# Designing a minibinder against ribosome maturation factor RimM

The chosen site on RimM, a ribosome maturation factor from Actinomycetota, mixes acidic side chains with hydrophobic patches and exposed backbone. A binder must cover the nonpolar surface while satisfying the charges and hydrogen-bonding groups around it.

Target sequence: MQLVVARIGRAHGLRGEVTVEVRTDEPELRLGPGAVLTTEPASTGPLTIETGRVHSGRLLLRFAGVTDRTGADALRNTLLIAEIDPEELPDGDDEYYDHQLMDLDVVTEDGTEIGRITEISHLPSQDLFIVERPDGTEVMIPFVEEIVVEIDLQEQKAVIAPPPGLIDDRADVASDRDEP

Starting 67-residue minibinder: QERRRARRPAVGDLLAGPFPEDPAERRRFFAALRRFYRERPGATPREELEFRAFEALVEVFLRLRER

Predicted structure:
């Protein structure tokens, strides 16, 4: 998949450095030395990052073959585009990008099919799967070890162990608790 | 923001008590919360689902303490 990761700003100094407007949450991964990026306009690139440094709170990059201010000036307003492997995982343990979790089939440990993930809800304390059932109704599944026991990206499944009442049984409890 | 990330923590890392340990008291507590949120102006079906998800976390948290 293609992703805009930065926009090139003004030349800095005389040796080909430019400022960039960073558009990725992972600049160390996407804009580090050795990164090869395509561009918009496409004819400007591809560009290979040789060096990067932070100066006065701004990221400065220099590209292979761009060694003077004239070359740097010619790059102004170019969009830097990364080719992202959709199967690439985040750096953290037991982390996933939302797009990797989208459309997974949600099944219980005994193989009962619940539905498909259609959205990831990011609450302050927890992440939730929004799962659409075959009848078009929704359930929310907390993304925690004890409830989502396995993510299998090869088989495109999320295996869950829902406590009683999370999926369907809570309707019985709710009717018992209507006001007197 | 380019890509949102989701993590799968243990429930024990998310919640700290106290919660009612008596099942009947706990059911009354959550029934009261459901009623309060359901009856407010602008209540939505998704808010009810978020509440059910929170109840599930509490049930798992308490189940782990029983071991």
């Amino acid at each position: 998949m293609q992703l805009v990761v930065a926009r090139i700003g003004r030349a800095h100094g005389l040796r080909g450095e430019v400022t960039v407007e960073v558009r990725t949450d992972e600049p160390e991964l996407r804009l580090g030395p050795g990164a090869v990026l395509t561009t918009e306009p496409a004819s400007t690139g591809p560009l290979t990052i040789e060096t990067g440094r932070v100066h006065s709170g701004r990221l400065l990059l220099r590209f292979a073959g761009v060694t003077d201010r004239t070359g740097a000036d010619a790059l102004r307003n170019t969009l830097l585009i990364a080719e992202i492997d959709p199967e690439e995982l985040p750096d953290g343990d037991d982390e996933y990008y939302d797009h990797q979790l989208m459309d997974l089939d949600v099944v219980t440990e005994d193989g009962t099919e619940i539905g498909r993930i259609t959205e990831i809800s990011h609450l302050p304390s927890q992440d939730l799967f929004i799962v659409e059932r075959p009848d078009g109704t929704e359930v929310m599944i907390p993304f925690v070890e004890e409830i989502v026991v396995e993510i299998d990206l090869q088989e495109q499944k999320a295996v869950i162990a829902p406590p009683p009442g999370l999926i369907d049984d809570r309707a019985d409890v709710a009717s018992d608790r209507d006001e007197p | 923001q380019e890509r949102r990330r989701a993590r799968r923590p243990a429930v024990g890392d998310l919640l700290a008590g106290p919660f009612p340990e008596d099942p009947a008291e706990r059911r009354r507590f959550f029934a009261a919360l459901r009623r309060f949120y359901r009856e407010r102006p602008g209540a939505t079906p998704r808010e009810e689902l978020e509440f059910r998800a929170f109840e599930a976390l509490v049930e798992v948290f308490l189940r782990l303490r029983e071991r």

The starting binder laid its arginine-rich N-terminal strand along target residues D94 to D98, and its third helix across M140, P142 and their neighbours. Each round changed the current lead, at first this design, and was compared with it. Every structure, and every gain, loss or tie, was computed rather than measured.

## Round 1

With R4→L, R7→L and A24→N, the binder scored far below the starting design, which remained the lead. No reliable complex was predicted. Binder R4 and R7 had made backbone hydrogen bonds to target D98 and D127. Leucine could also make these, so the loss of positive charge beside an acidic surface may have mattered more.

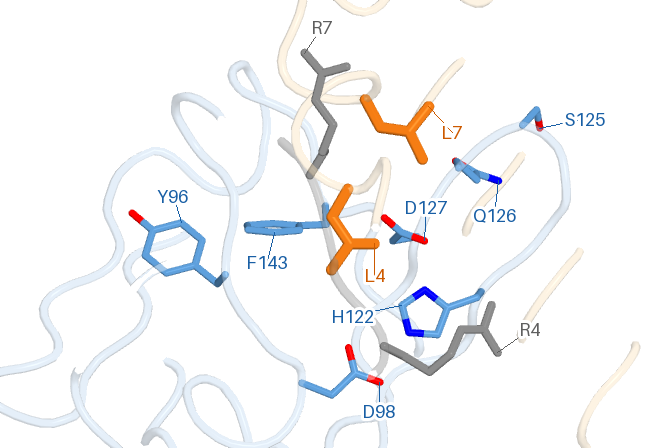
R4→L and R7→L overlaid on the earlier pose near target D98, H122 and D127, with old side chains gray, new ones orange and target residues blue. Each close-up shows one of several predicted models, with close polar atoms joined by dashes; the text follows the consensus of the predictions, so the two can differ.

## Round 2

Q1→P, R4→E, Y37→R and V60→I together scored above the starting design and were carried forward. Binder E4 kept the backbone bond to target D98 and packed against it instead of H122, while binder R3 and R5 gained salt bridges to target E88 and D25. Binder I60 still covered target E146 and I147, and positions 1 and 37 made no lasting contact. No single change could be credited, but position 4 evidently did not need arginine.

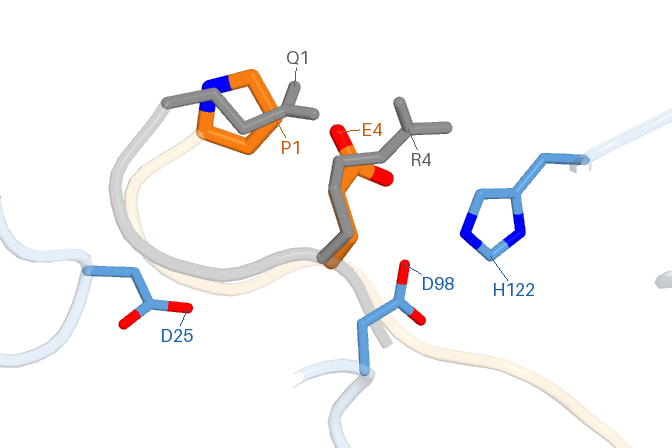
R4→E and Q1→P with target D25, D98 and H122.

## Round 3

The combination R8→V, V11→Q, R52→H and A53→W scored far below the current lead and was discarded. Its placement on the target was uncertain. Binder R8 had formed a salt bridge with target D94 and hydrogen bonds to the backbone of V148 and V149, which valine's side chain cannot do. Tryptophan may also have crowded target P142.

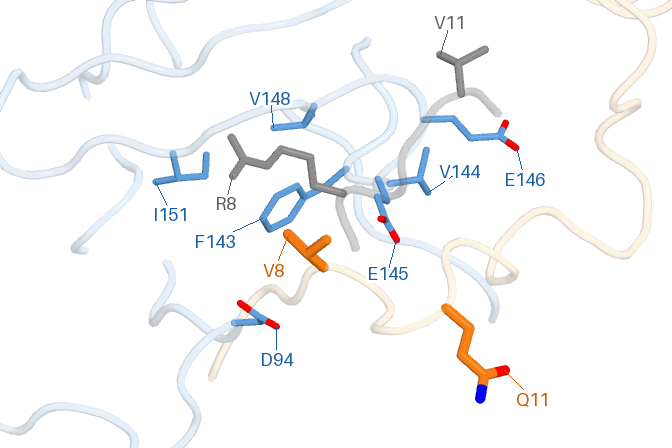
R8→V and V11→Q near target D94, F143, V144 and E146.

## Round 4

A6→V, R8→Y and R27→S scored below the current lead and were not kept. Binder V6 reached further hydrophobic residues, including target L101 and I120. Y8 preserved much of the arginine's packing but lost the salt bridge to target D94 and the bond to V149, which the extra packing apparently did not offset.

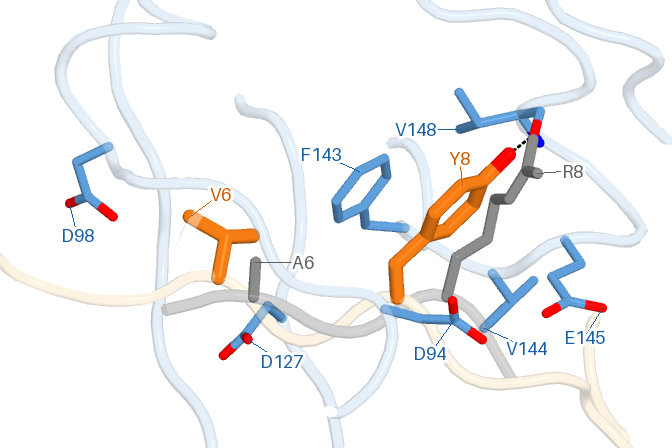
R8→Y and A6→V with target D94, D127, F143 and V148.

## Round 5

A variant carrying A10→R, R46→Y and L49→D scored far below the current lead and was rejected. Binder R10 gained a salt bridge to target E145, but Y46 gave up those to E119 and E138. Binder D49 lost its packing against target E138 and V139, and probably brought an unwelcome negative charge to that acidic edge.

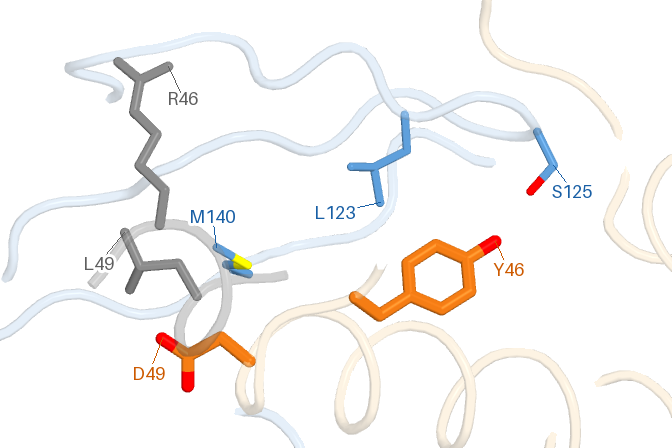
R46→Y and L49→D near target L123, S125 and M140, with the old binder overlaid on the new pose.

## Round 6

R3→D, R63→Q and L64→K also scored far below the current lead, which stood. Binder D3 paired with target R30 but lay close to E26, and the arginine's contacts with E88 and H99 disappeared. Binder R5 lost its bridge to target D25. This rearrangement may have outweighed the new salt bridge from binder K64 to target E146.

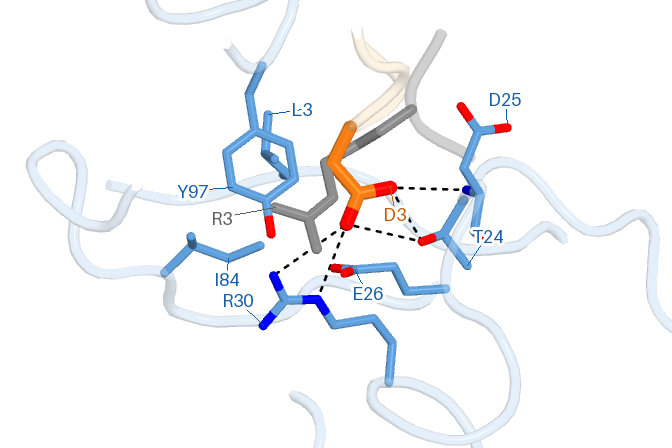
R3→D among target T24, D25, E26, R30 and Y97.

## Round 7

After E4→K, R52→K and I60→Q, the design scored far below the current lead and was dropped. Binder K52 retained the salt bridge to target D169, and K4 kept its backbone bond to D98 but stopped packing there. Binder Q60 bonded to the backbone of target E146 while placing a polar amide against I147 and P163. That mismatch could have contributed, although the contacts hardly explained so large a fall.

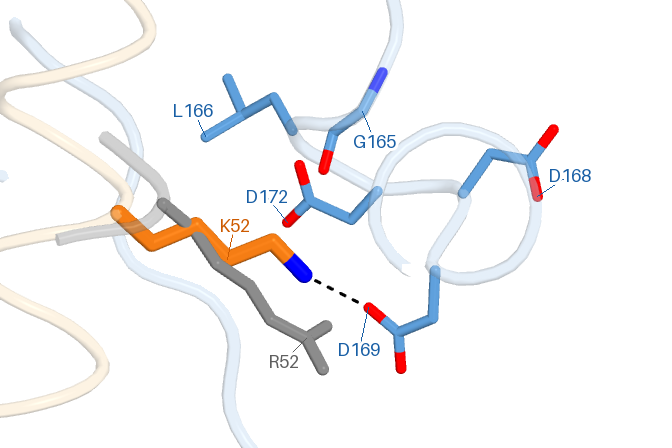
R52→K beside target G165, L166 and D169.

## Round 8

A10→G, G17→P and P18→I scored above the current lead and replaced it. Binder position 10 only grazed target E145 and E146 before and after, and the other two had no persistent contact. The contacts did not explain the gain, which may have come from the binder's own conformation.

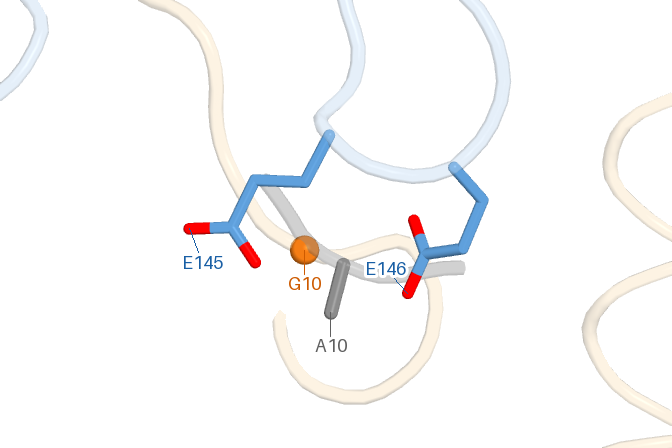
A10→G beside target E145 and E146.

## Round 9

The changes L15→M, A43→I and E50→F scored above the current lead and were adopted. Binder E50 had rested on target M140, whereas F50 covered both M140 and L123. Binder R46 shifted its packing from target M140 to I130, and I60 regained P163. Replacing a carboxylate with a ring on this hydrophobic patch was the likeliest benefit, though it was not tested alone.

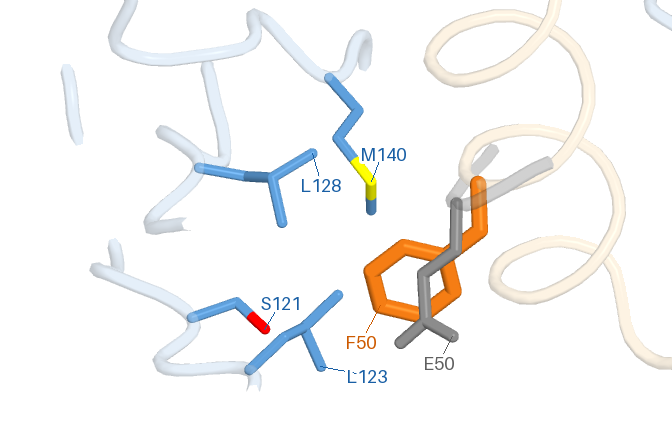
E50→F with target L123, L128 and M140.

## Round 10

E25→D, E48→L and F61→Y scored about level with the current lead, which was retained. None of these helical binder positions held a steady contact with the target in either form, consistent with the neutral result.

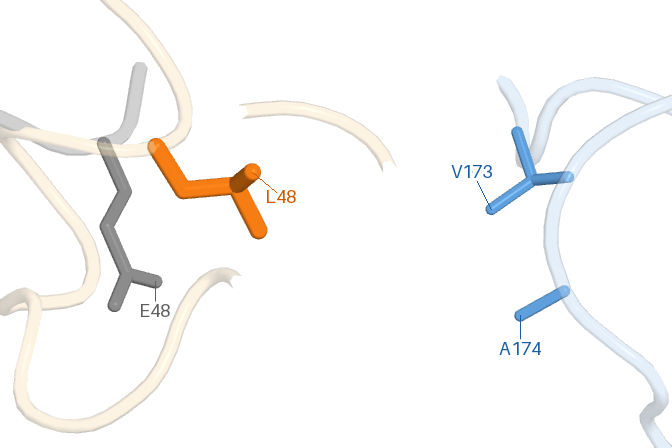
E48→L with target V173 and A174.

## Round 11

With A6→V, R8→F and L49→H, the variant scored far below the current lead and was set aside. Binder V6 again reached target L101 and I120, but F8 could reproduce none of arginine's side-chain bonds. Binder H49 bonded to the backbone of target E138, while F50 lost contact with M140. Both interface regions were disturbed, so the cost could not be assigned to one.

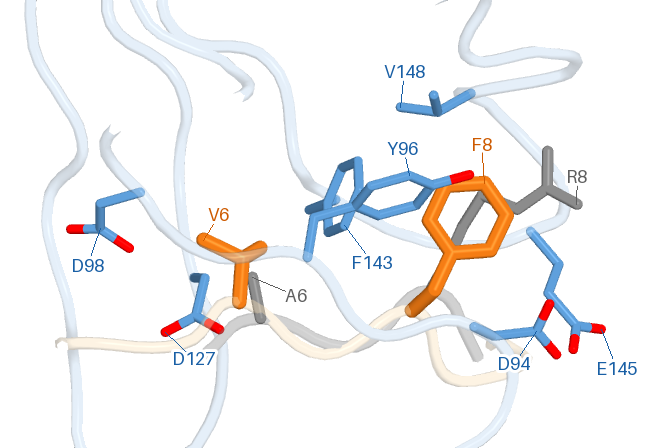
R8→F and A6→V near target D94, D127, F143 and V148.

## Round 12

R52→H, A53→S and E55→D scored roughly the same as the current lead and were not adopted. Binder H52 lost the hydrogen bond to the backbone of target G165, suggesting that it was dispensable. Binder S53, still small, continued to pack against target P142, and position 55 remained out of contact.

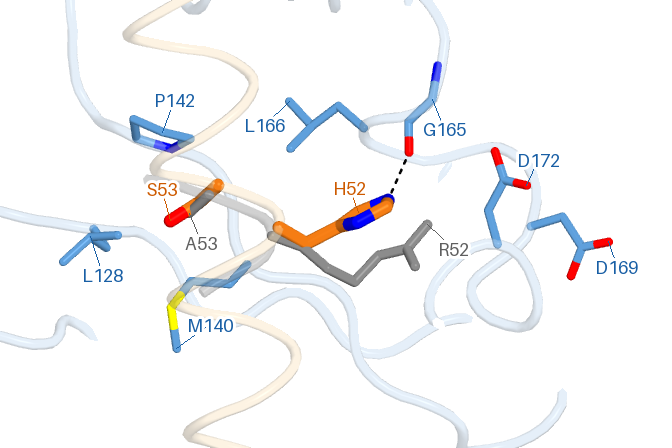
R52→H and A53→S near target P142, G165 and L166.

## Round 13

The set E48→L, F50→L and L64→M scored on a par with the current lead, leaving it in place. Binder L50 covered target L123 and M140 and also reached L128, so the patch did not appear to require an aromatic ring. Binder M64, like the leucine, only brushed target E146.

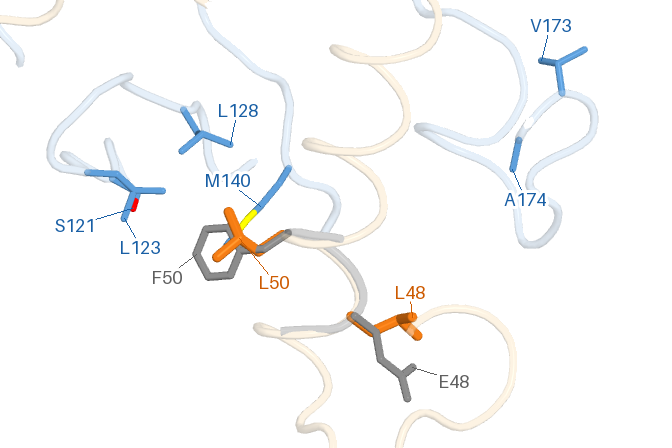
F50→L and E48→L with target L123, L128, M140 and V173.

## Round 14

P1→S, E2→L, R40→Q and F50→W scored below the current lead and were abandoned. Binder E2 had hydrogen-bonded to target T24 and formed a salt bridge with R30, whereas L2 held no stable contact. Binder W50 kept target M140 but lost L123, perhaps because the larger ring fitted poorly. Either loss could have contributed.

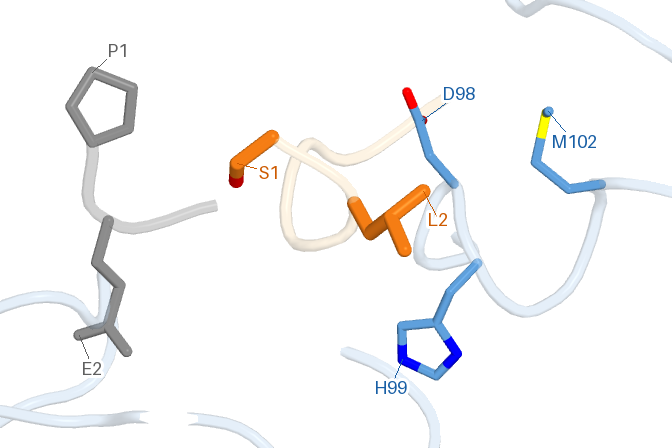
E2→L and P1→S with target D98, H99 and M102, the old binder overlaid on the new pose.

## Round 15

Combining R3→V, R5→Q, R8→N and A53→V gave a design that scored far below the current lead and went no further. The three arginine replacements removed salt bridges to target E88, D25, E95 and D94. Binder N8 made hydrogen bonds to the target backbone and V53 added packing against target M140, but these apparently could not replace the charge pairing.

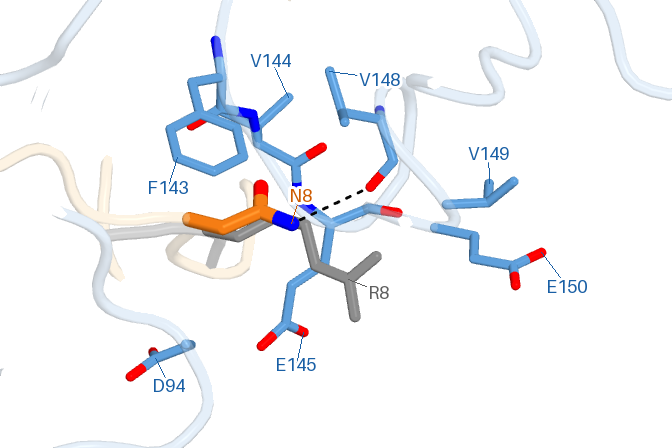
R8→N among target D94, F143, V144, E145 and V148.

## Round 16

R8→L, R52→L and E55→D scored below the current lead and were not retained. Binder L8 still packed along target F143 to E145, but lost the D94 salt bridge and the bonds to V148 and V149. Since round 12 had tolerated D55 and another replacement of R52, position 8 was the most probable cause.

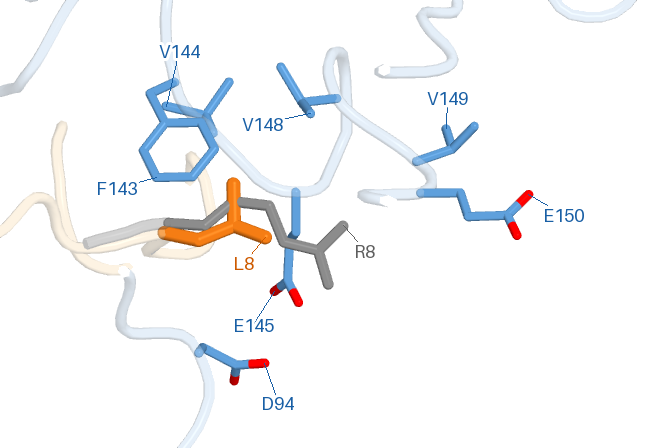
R8→L among target D94, F143, V148 and V149.

## Round 17

V11→R, R37→E, F51→Q and L57→M scored far below the current lead, which was kept. The variant had no dependable predicted position on the target. Binder V11 and L57 had both packed against target V144, and longer side chains may have disrupted that shared contact. Replacing F51 could also have affected the binder's fold.

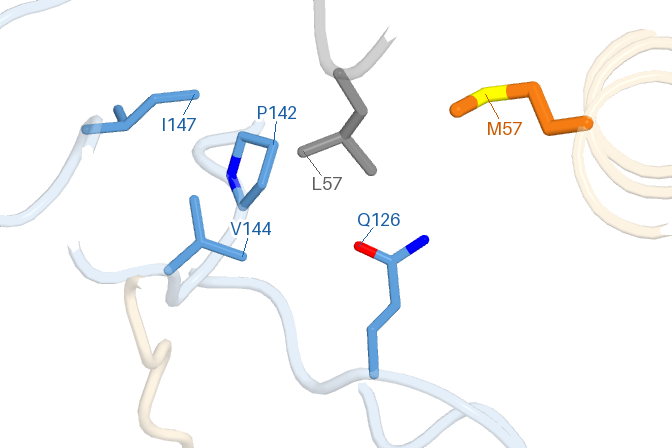
L57→M overlaid on the earlier pose near target P142, V144 and I147.

## The resulting design

The best design overall emerged in round 9 and included the changes from rounds 2 and 8. It scored far above the starting design, with a confidently predicted interface.

Final sequence: PERERARRPGVGDLMAPIFPEDPAERRRFFAALRRFRRERPGITPREELFFRAFEALVEIFLRLRER

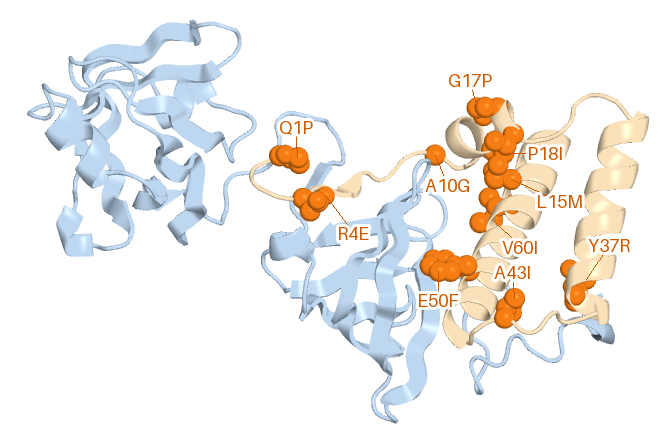
The final complex, with the target pale blue, the binder pale orange and side chains that differ from the start as orange spheres.

## What the predictions favor

The predictions favored a binder strand paired with the backbone of target D94, Y96 and D98, with charged side chains matched to their local partners. Binder R8 had the strongest support: it joined target D94 to the V148 and V149 backbone, and every variant replacing it scored lower, although each carried other changes. The preferred pattern also included binder R3 at target E88, R5 at D25 and E95, E2 at R30, and R46 at E119 and E138.

Hydrophobic side chains of moderate size suited the rest. These were binder L49 on target V139 and M140, phenylalanine or leucine at 50 on L123 and M140, V11 and L57 on V144, and I60 on I147 and P163. Position 53 accepted small alanine or serine against target P142.

The predictions argued against removing the salt-bridging arginines at 3, 5, 8 and 46, placing polar side chains at 11, 49 or 60, or enlarging 50 and 53 to tryptophan. Because changes came in groups, these preferences remain inferences, and a new contact was no guarantee of better predicted binding.